# A nanobody on the strands of an MBG domain

The surface we are looking at is mostly strand. Three stretches of the target lie side by side under the binder, offering exposed backbone, a few greasy side chains and, in one loop, a single acidic residue. A binder here has to do two jobs: cover the greasy patches and satisfy the polar backbone between them.

The target is the MBG domain-containing protein from *Flavobacterium flabelliforme*, and the sequence shown may be just one domain of it. The binder is a nanobody, a single-domain antibody fragment. Every structure and every outcome here is computed, and no binding has been measured in the laboratory.

Target sequence: STTDALLTVTPKAINVSVVADNKTKVYGDANPVLTAVVTGTVNGDVIDYTLSTTATTTSAVGSYPIAVALGSNPNYTISTTDALLMVTPKAINVS

Starting nanobody: QVQLQESGGGLVQAGGSLRLSCAASGNISSLDLAGWYRQAPGKEREFVAAILKNGRADYADSVKGRFTISRDNAKNTVYLQMNSLKPEDTAVYYCASGTWKYWGQGTQVTVSS

Structure prediction before any mutation:
């Protein structure tokens, strides 16, 4: 018997990256505005994503994650790259 | 519920190198963010380096250019390569994970002049 051939046509995945930017702040400061670089979109499309961090104004000196969370983006295959927020010591001036 | 075990500490002369390892077991999801802190006698614990699961890393200014953090995700192991060591690098080095919730018992690094 003949083997049935099934042609499966899969929509071409358009590869997009969302790369969060590393950030720094001094202990006690408010978090900086979180940002990312998005590449690979077509037609001027806007990628639905959010950025968050666990760092707060009272987080101790050290590094904290900046996480990328995706919303609905059905026309794209999206890779994400989390980043780090460095909290640095506060300089204290003495006279 | 992760267990972190450091190794690779020891005595080294200034200018020398050491490589620390941190092996993780148990619930390893906390290794999404892992890193190293150190504590010298009489001083507060200080941040040294951190690494995300994706390999992005950050360093304290005092060690930039001399220390390199890396990881082997297949082995659930985090490394700290320490080059150009100075006496002020002498400390107990702790592996930490889970946004610094989980800690190892520490490994001593002593740098002699």
């Amino acid at each position: 018997s003949t083997t049935d051939a099934l042609l499966t046509v899969t929509p071409k995945a358009i590869n997009v990256s969302v790369v969060a930017d590393n950030k720094t702040k001094v202990y006690g400061d408010a978090n900086p505005v979180l940002t990312a670089v998005v590449t690979g979109t077509v037609n001027g499309d806007v990628i639905d994503y959010t950025l968050s961090t666990t760092a707060t104004t009272t987080s101790a000196v050290g590094s904290y994650p900046i996480a990328v969370a995706l919303g609905s983006n059905p026309n794209y295959t999206i890779s994400t790259t989390d980043a780090l927020l460095m909290v640095t010591p506060k300089a204290i001036n003495v006279s | 519920q992760v267990q972190l075990q450091e190794s690779g500490g020891g005595l080294v002369q200034a200018g020398g190198s050491l490589r620390l390892s941190c092996a993780a077991s148990g619930n390893i999801s906390s290794l999404d963010l892992a890193g190293w802190y150190r504590q010298a006698p009489g001083k507060e614990r200080e941040f040294v380096a951190a690494i995300l699961k994706n390999g992005r890393a950050d360093y304290a200014d005092s060690v930039k250019g001399r220390f390199t953090i890396s990881r082997d995700n297949a082995k659930n192991t985090v490394y700290l390569q320490m080059n150009s060591l100075k006496p002020e690098d002498t400390a107990v080095y702790y592996c930490a994970s889970g946004t610094w919730k989980y800690w190892g018992q520490g490994t001593q690094v002593t740098v002699s002049s």

Residues are numbered sequentially along each chain, not by an antibody scheme. On the target, the covered strand residues are V19, A20 and N22, then G62 to P65, then T80, T81 and A83 to M86, with V61 and D82 in loops.

On the binder, L33 in CDR1 packs against target Y64 and P65. In CDR2, L52 sits over D82, A83 and L84, the N54 side chain hydrogen-bonds to the backbone of D82, and R56 does the same to the backbones of A20 and D82 while packing on T81 and A83. D58 hydrogen-bonds to S63 and packs on L84 and M86. Framework residue F47 covers V61, G62, S63 and M86. In CDR3, T99 rests on Y64, and W100 packs on S63 and Y64 and hydrogen-bonds to the backbone of S63.

Each mutant is compared with the template, the best design so far. At each substitution, make your guess before reading on.

## 1. Y59R

Y59 sits late in CDR2, at the rim, where it only grazes target M86. The substitution trades an aromatic ring for a long, positively charged chain.

The Y59R mutant should bind the target more avidly than the template, by a plain margin, so R59 is carried forward. The modelled contact hardly changes: R59 also just grazes M86. The contacts don't explain the gain.

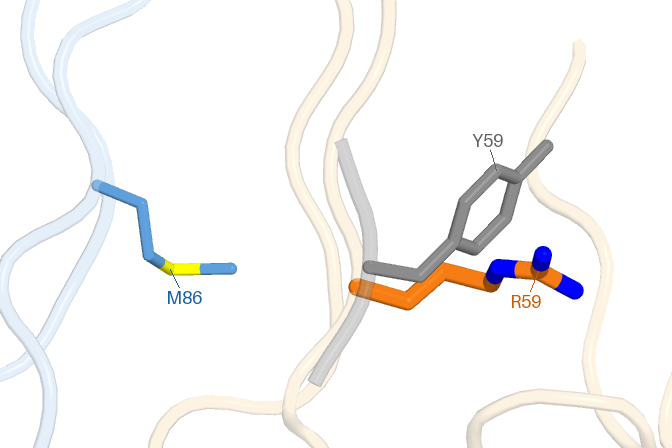
Close-up of Y59R, with the old side chain in gray, the new one in orange and target residue M86 in blue. These views use one predicted model apiece and draw its polar contacts as dashes; the discussion ignores those that don't recur across predictions.

## 2. A57T/T99Y

A57, in CDR2, makes slight contact with target L84. T99, in CDR3, packs on Y64. Threonine adds a little bulk and a hydroxyl at 57; tyrosine adds a large ring at 99.

If A57T/T99Y is made, the binder is predicted to bind the target far worse, and the template stays. The model gives no trustworthy placement for the mutant, so there are no new contacts to read. Added bulk at a close interface is a possible cause, but the pair doesn't say which residue is to blame.

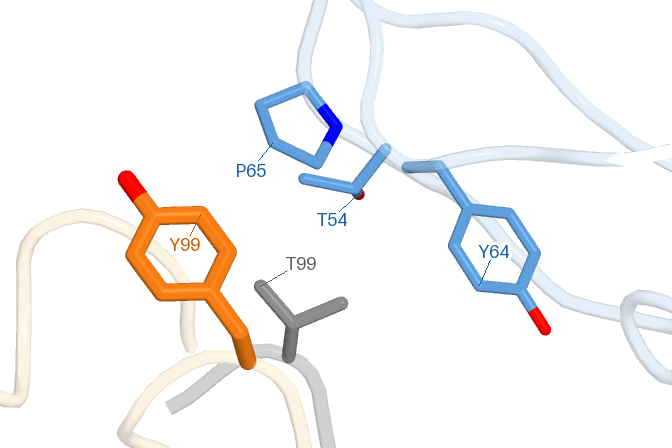
Close-up of T99Y, laid onto the earlier design's pose, with target residues T54, Y64 and P65.

## 3. L52M

L52 is central in CDR2, packed on target D82, A83 and L84. Methionine is also hydrophobic, but longer and more flexible.

L52M, compared with the template, is predicted to reduce affinity for the target, and by a large margin. The template is unchanged. No dependable pose comes back. Perhaps the greasy character of leucine isn't enough by itself, and its shape matters too.

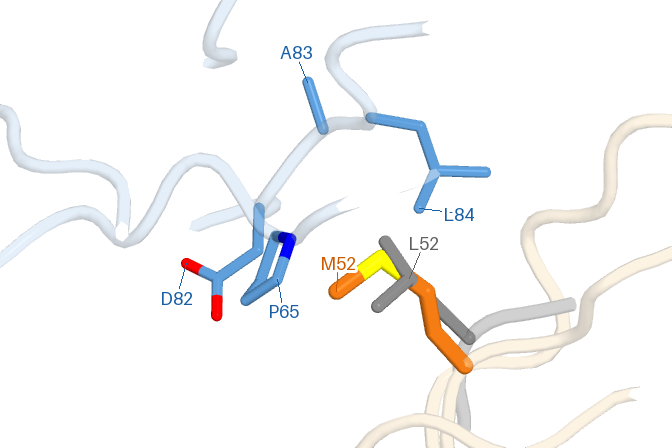
Close-up of L52M, with target residues P65, D82, A83 and L84.

## 4. D58Y

D58, towards the end of CDR2, hydrogen-bonds to target S63 and packs on L84 and M86. Tyrosine removes the negative charge and puts a bulky ring in its place.

On the matter of D58Y, predicted binding suffers badly, and the template stays as it is. The mutant's position on the target can't be modelled with confidence. A likely reason is that the small acidic partner of S63 is gone, and the ring needs more room.

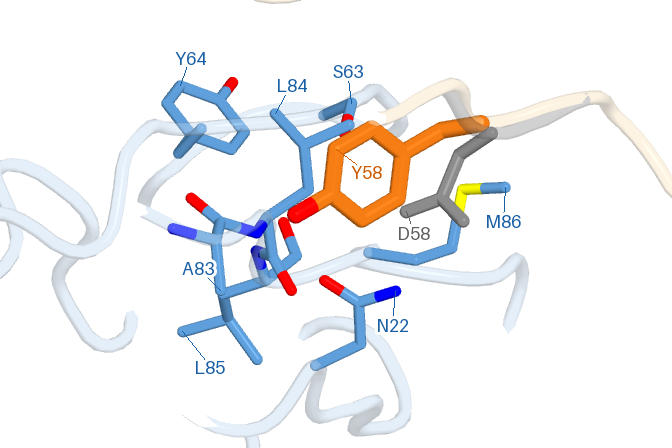
Close-up of D58Y, laid onto the earlier design's pose, with target residues N22, S63, Y64, A83, L84, L85 and M86.

## 5. R59Y/T99Y

The first substitution returns position 59 to its original tyrosine, giving up an arginine that only brushes M86. The second puts tyrosine at 99 again, where threonine packs on target Y64.

R59Y/T99Y probably impairs binding, and the predicted loss is large. R59 and T99 both stay. No interface can be read from the model. Since Y59 was present in the starting design, its return alone seems unlikely to cost this much, which casts some suspicion on Y99, though the pair doesn't prove it.

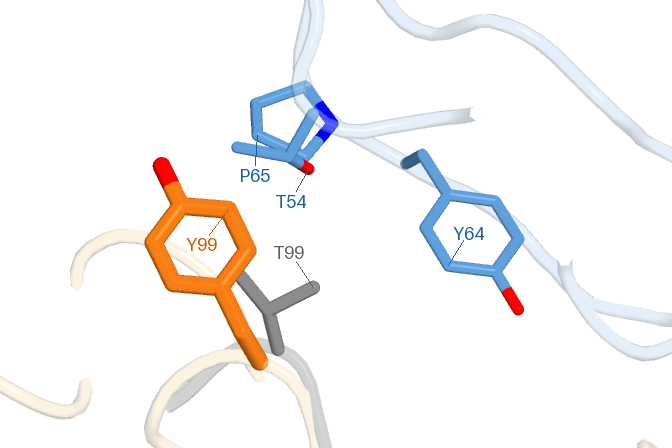
Close-up of T99Y, laid onto the earlier design's pose, with target residues T54, Y64 and P65.

## 6. L52V

Back to L52, over target D82, A83 and L84. Valine keeps the hydrophobic character but is shorter.

The L52V mutant should bind the target much less avidly than the template, which therefore keeps its leucine. The modelled complex is too uncertain to yield contacts. Valine's shorter side chain probably covers less of this patch.

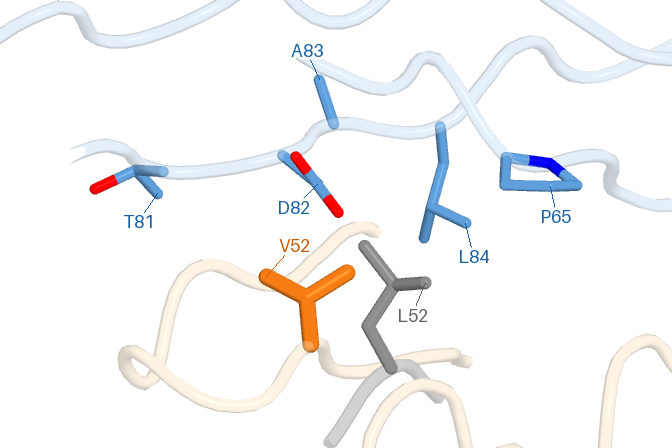
Close-up of L52V, with target residues P65, T81, D82, A83 and L84.

## 7. L52F/A57T

This time L52 becomes a large aromatic, while A57, which lightly touches target L84, becomes threonine.

If L52F/A57T is made, the binder is predicted to bind the target far worse, so neither substitution is kept. Once more the model can't settle the mutant on the target. Both side chains grow, so crowding is plausible, but the two effects can't be separated.

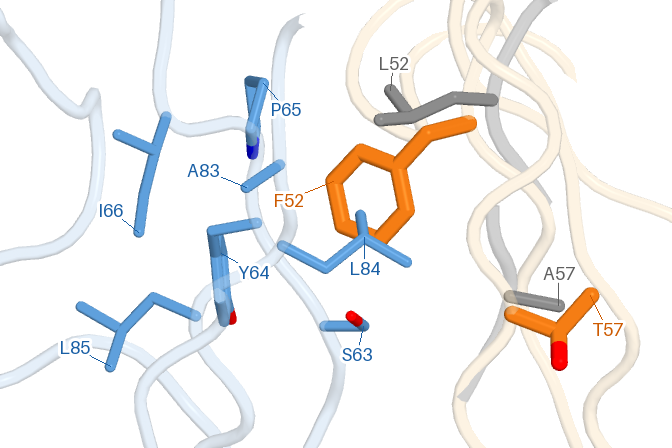
Close-up of L52F and A57T, laid onto the earlier design's pose, with target residues S63, Y64, P65, I66, A83, L84 and L85.

## 8. L33N/R56N

L33 packs on target Y64 and P65. R56 hydrogen-bonds to the backbones of A20 and D82 and packs on T81 and A83. Asparagine at both positions is polar, uncharged and, compared with arginine, short.

L33N/R56N, compared with the template, is predicted to reduce affinity for the target drastically. The template holds. The pose is unreliable. The mutant loses a greasy contact and a long, charged side chain together, and either loss could hurt.

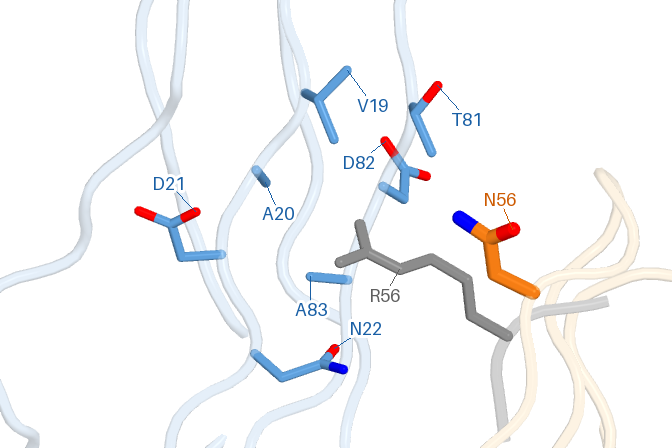
Close-up of R56N, with target residues V19, A20, D21, N22, T81, D82 and A83.

## 9. A50L/T99S

A50, at the start of CDR2, lightly touches target S63 and L84; leucine is much larger. At 99, serine keeps threonine's hydroxyl but loses its methyl group, in a spot that packs on Y64.

On the matter of A50L/T99S, predicted binding suffers heavily, and the template goes on unaltered. No firm contacts emerge. The bulk added at 50 may be the problem, though the pair leaves that open.

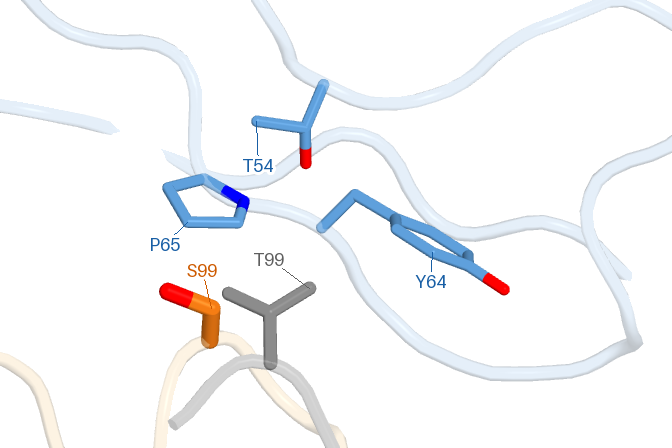
Close-up of T99S, with target residues T54, Y64 and P65.

## 10. L33V/A50I

L33, on target Y64 and P65, shrinks to valine, while A50, beside S63 and L84, grows to isoleucine.

L33V/A50I probably impairs binding, again with a large predicted loss, and the template is retained. The model doesn't commit to a placement. One side chain may now reach too little and the other take up too much space, but nothing here divides the blame.

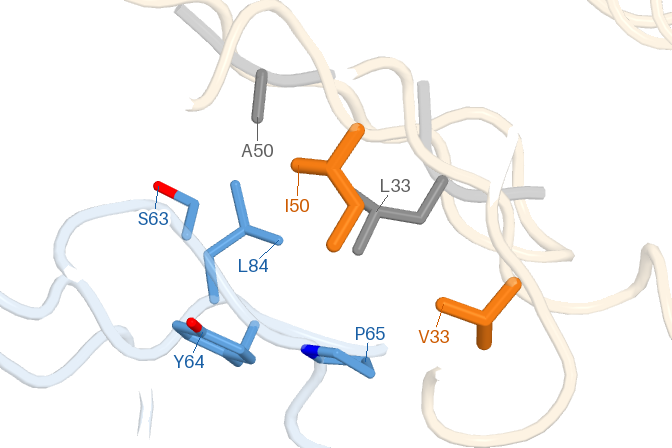
Close-up of A50I and L33V, with target residues S63, Y64, P65 and L84.

## 11. R56K

Now R56 alone, with its hydrogen bonds to the backbones of target A20 and D82 and its packing on T81 and A83. Lysine keeps the positive charge.

The R56K mutant should bind the target far less avidly than the template, so arginine stays. The computed pose can't be trusted for detail. Charge alone appears insufficient: arginine has more hydrogen-bonding groups than lysine, and here it serves two backbone sites.

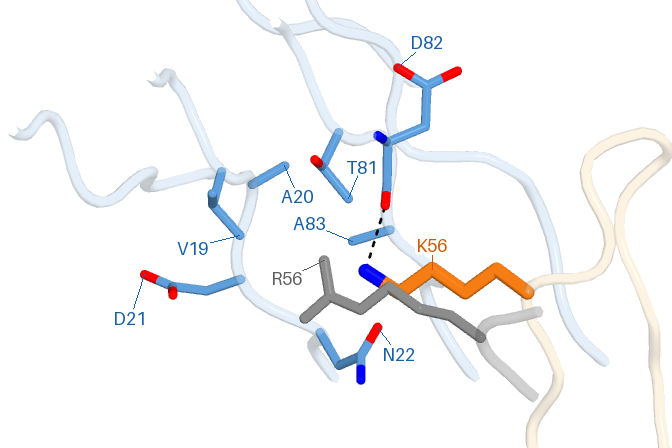
Close-up of R56K, with target residues V19, A20, D21, N22, T81, D82 and A83.

## 12. N54T/R56K

R56K returns, joined by a change at N54, whose side chain hydrogen-bonds to the backbone of target D82. Threonine is polar too, but has a hydroxyl in place of the amide.

If N54T/R56K is made, the binder is predicted to bind the target far worse, and the template stands. No settled interface results. R56K alone already brings a large predicted loss, so this mutant says little about N54T.

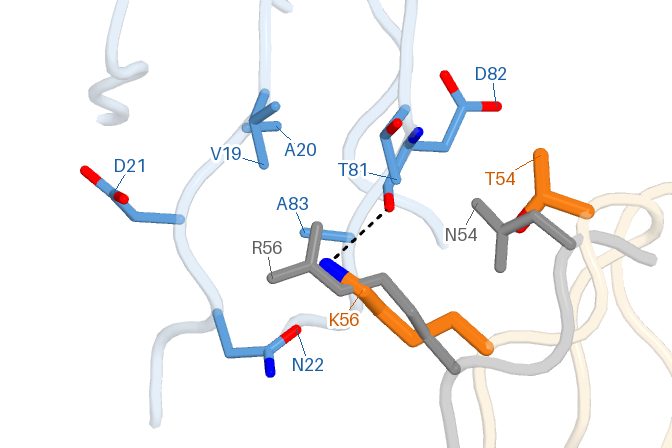
Close-up of R56K and N54T, with target residues V19, A20, D21, N22, T81, D82 and A83.

## 13. L33F/L52N

L33 packs on target Y64 and P65, and L52 on D82, A83 and L84. The first becomes a larger aromatic; the second becomes polar.

L33F/L52N, compared with the template, is predicted to enhance affinity for the target by a large margin, and both substitutions are carried forward. F33 now packs on S63, Y64, P65 and L84. The N52 side chain hydrogen-bonds to the backbone of D82 and still packs on L84. Nearby, K53 gains a salt bridge with D82, N54 packs on T81, and R56 exchanges A83 for L84. The aromatic probably supplies greasy cover while asparagine answers exposed backbone, but the gain belongs to the pair.

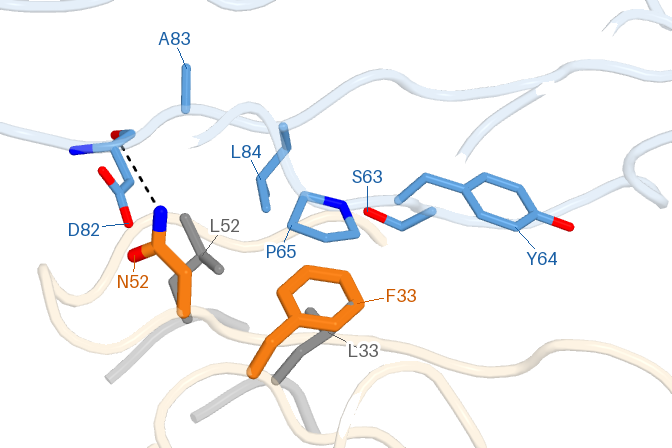
Close-up of L33F and L52N, with target residues S63, Y64, P65, D82, A83 and L84.

## 14. R56K/D58T

In the new template, R56 hydrogen-bonds to the backbones of target A20 and D82 and packs on T81 and L84. D58 hydrogen-bonds to S63 and packs on S63, L84 and M86. Lysine keeps the charge at 56; threonine removes it at 58.

On the matter of R56K/D58T, predicted binding suffers severely, and the template keeps both residues. The mutant has no well-defined modelled pose. Weaker polar contacts at both positions would fit the result, without showing which matters more.

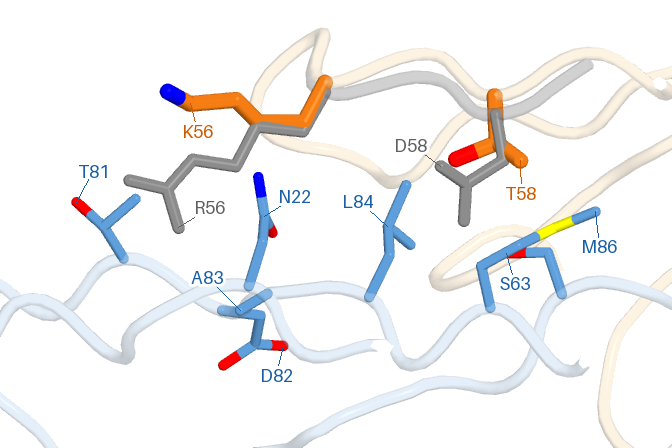
Close-up of R56K and D58T, laid onto the earlier design's pose, with target residues N22, S63, T81, D82, A83, L84 and M86.

## 15. R59I

R59 still only grazes target M86. Isoleucine swaps its charge for a compact hydrophobic side chain.

R59I probably makes no real difference to binding, by the model's estimate, and R59 remains in the template. I59 grazes M86 just as lightly. With so little contact either way, a small effect is unsurprising.

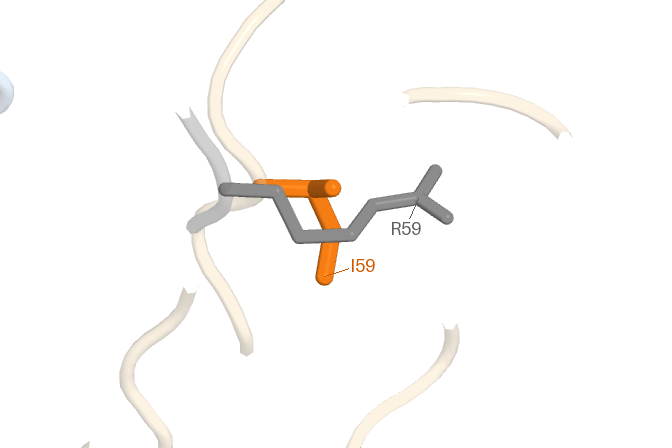
Close-up of R59I, where no target residue is close enough to be drawn.

## 16. A57V/W100L

A57 lightly touches target L84. W100, in CDR3, now has only slight contact with S63 and Y64. Valine is a little larger than alanine; leucine is smaller than tryptophan and has no ring.

The A57V/W100L mutant should bind the target more avidly than the template, by a plain margin, and becomes the new template. Yet V57 still touches L84 only lightly, and L100 makes no steady contact with the target. The contacts don't explain the gain, and it can't be assigned to either substitution.

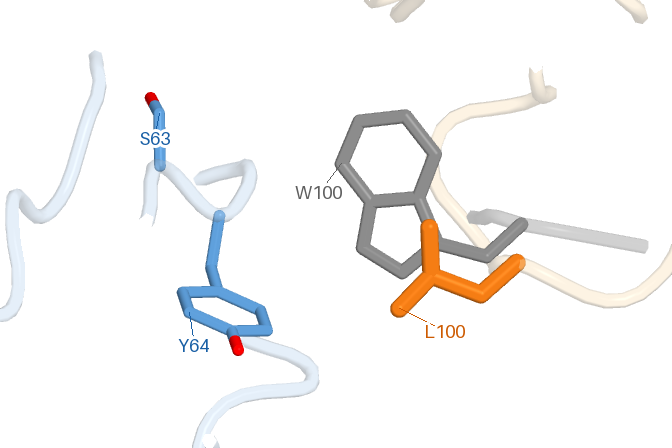
Close-up of W100L, with target residues S63 and Y64.

## 17. T99V

T99 no longer has a steady contact with the target. Valine is similar in size but swaps the hydroxyl for a methyl group.

If T99V is made, the binder is predicted to bind the target about equally well, so T99 stays. V99 does pack on target T54, Y64 and P65, but the added contact brings no clear predicted benefit. Perhaps greasy contact at this edge is worth little.

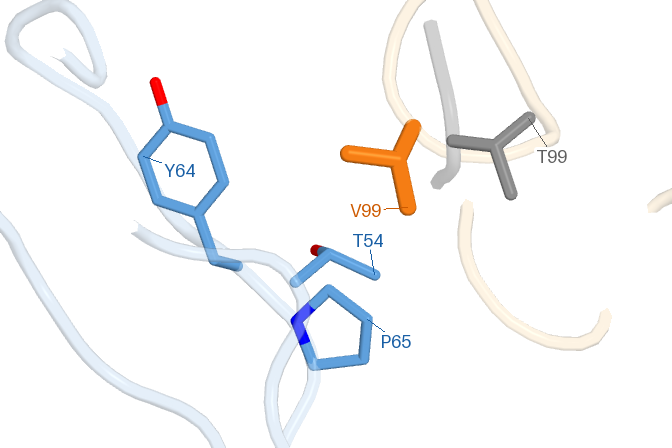
Close-up of T99V, with target residues T54, Y64 and P65.

## The design that comes out on top

The best design is the A57V/W100L mutant, which carries L33F, L52N, A57V, Y59R and W100L relative to the start. It is predicted to bind far better than the starting nanobody, through a confidently modelled interface.

Final nanobody: QVQLQESGGGLVQAGGSLRLSCAASGNISSLDFAGWYRQAPGKEREFVAAINKNGRVDRADSVKGRFTISRDNAKNTVYLQMNSLKPEDTAVYYCASGTLKYWGQGTQVTVSS

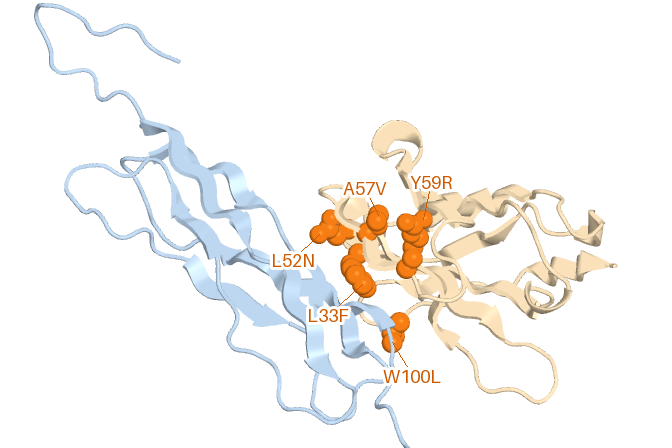
The whole final complex, with the target in pale blue, the binder in pale orange and the side chains that differ from the start as orange spheres.

## What this target wants from a binder

The predictions favor a CDR2 that is mostly polar, with an aromatic from CDR1 beside it. At 33, they favor phenylalanine, which covers target S63, Y64, P65 and L84; asparagine and valine there appear only in losing pairs. At 52, asparagine does well alongside F33, reaching the backbone of D82, whereas methionine and valine each fail alone in the earlier template. Whether N52 would succeed without F33 is untested.

Arginine at 56 is the clearest requirement. It hydrogen-bonds to the backbones of A20 and D82, and lysine alone is predicted to cost a great deal. Aspartate at 58, the partner of S63, also looks worth keeping, since tyrosine alone does badly. N54 and K53 both engage D82, and F47 covers G62, S63 and M86, but none of these three has been tested by itself.

Avoid bulk at 50, with some doubt, because leucine and isoleucine were tried only in pairs. Be wary of tyrosine at 99 for the same reason, although valine is tolerated there. Position 59 looks forgiving at the rim, accepting arginine or isoleucine. V57 and L100 come as a pair whose benefit the contacts leave unexplained. In short, the predictions favor meeting the strand backbone and D82 with well-placed polar side chains, and keeping the large greasy group for the patch around Y64, P65 and L84.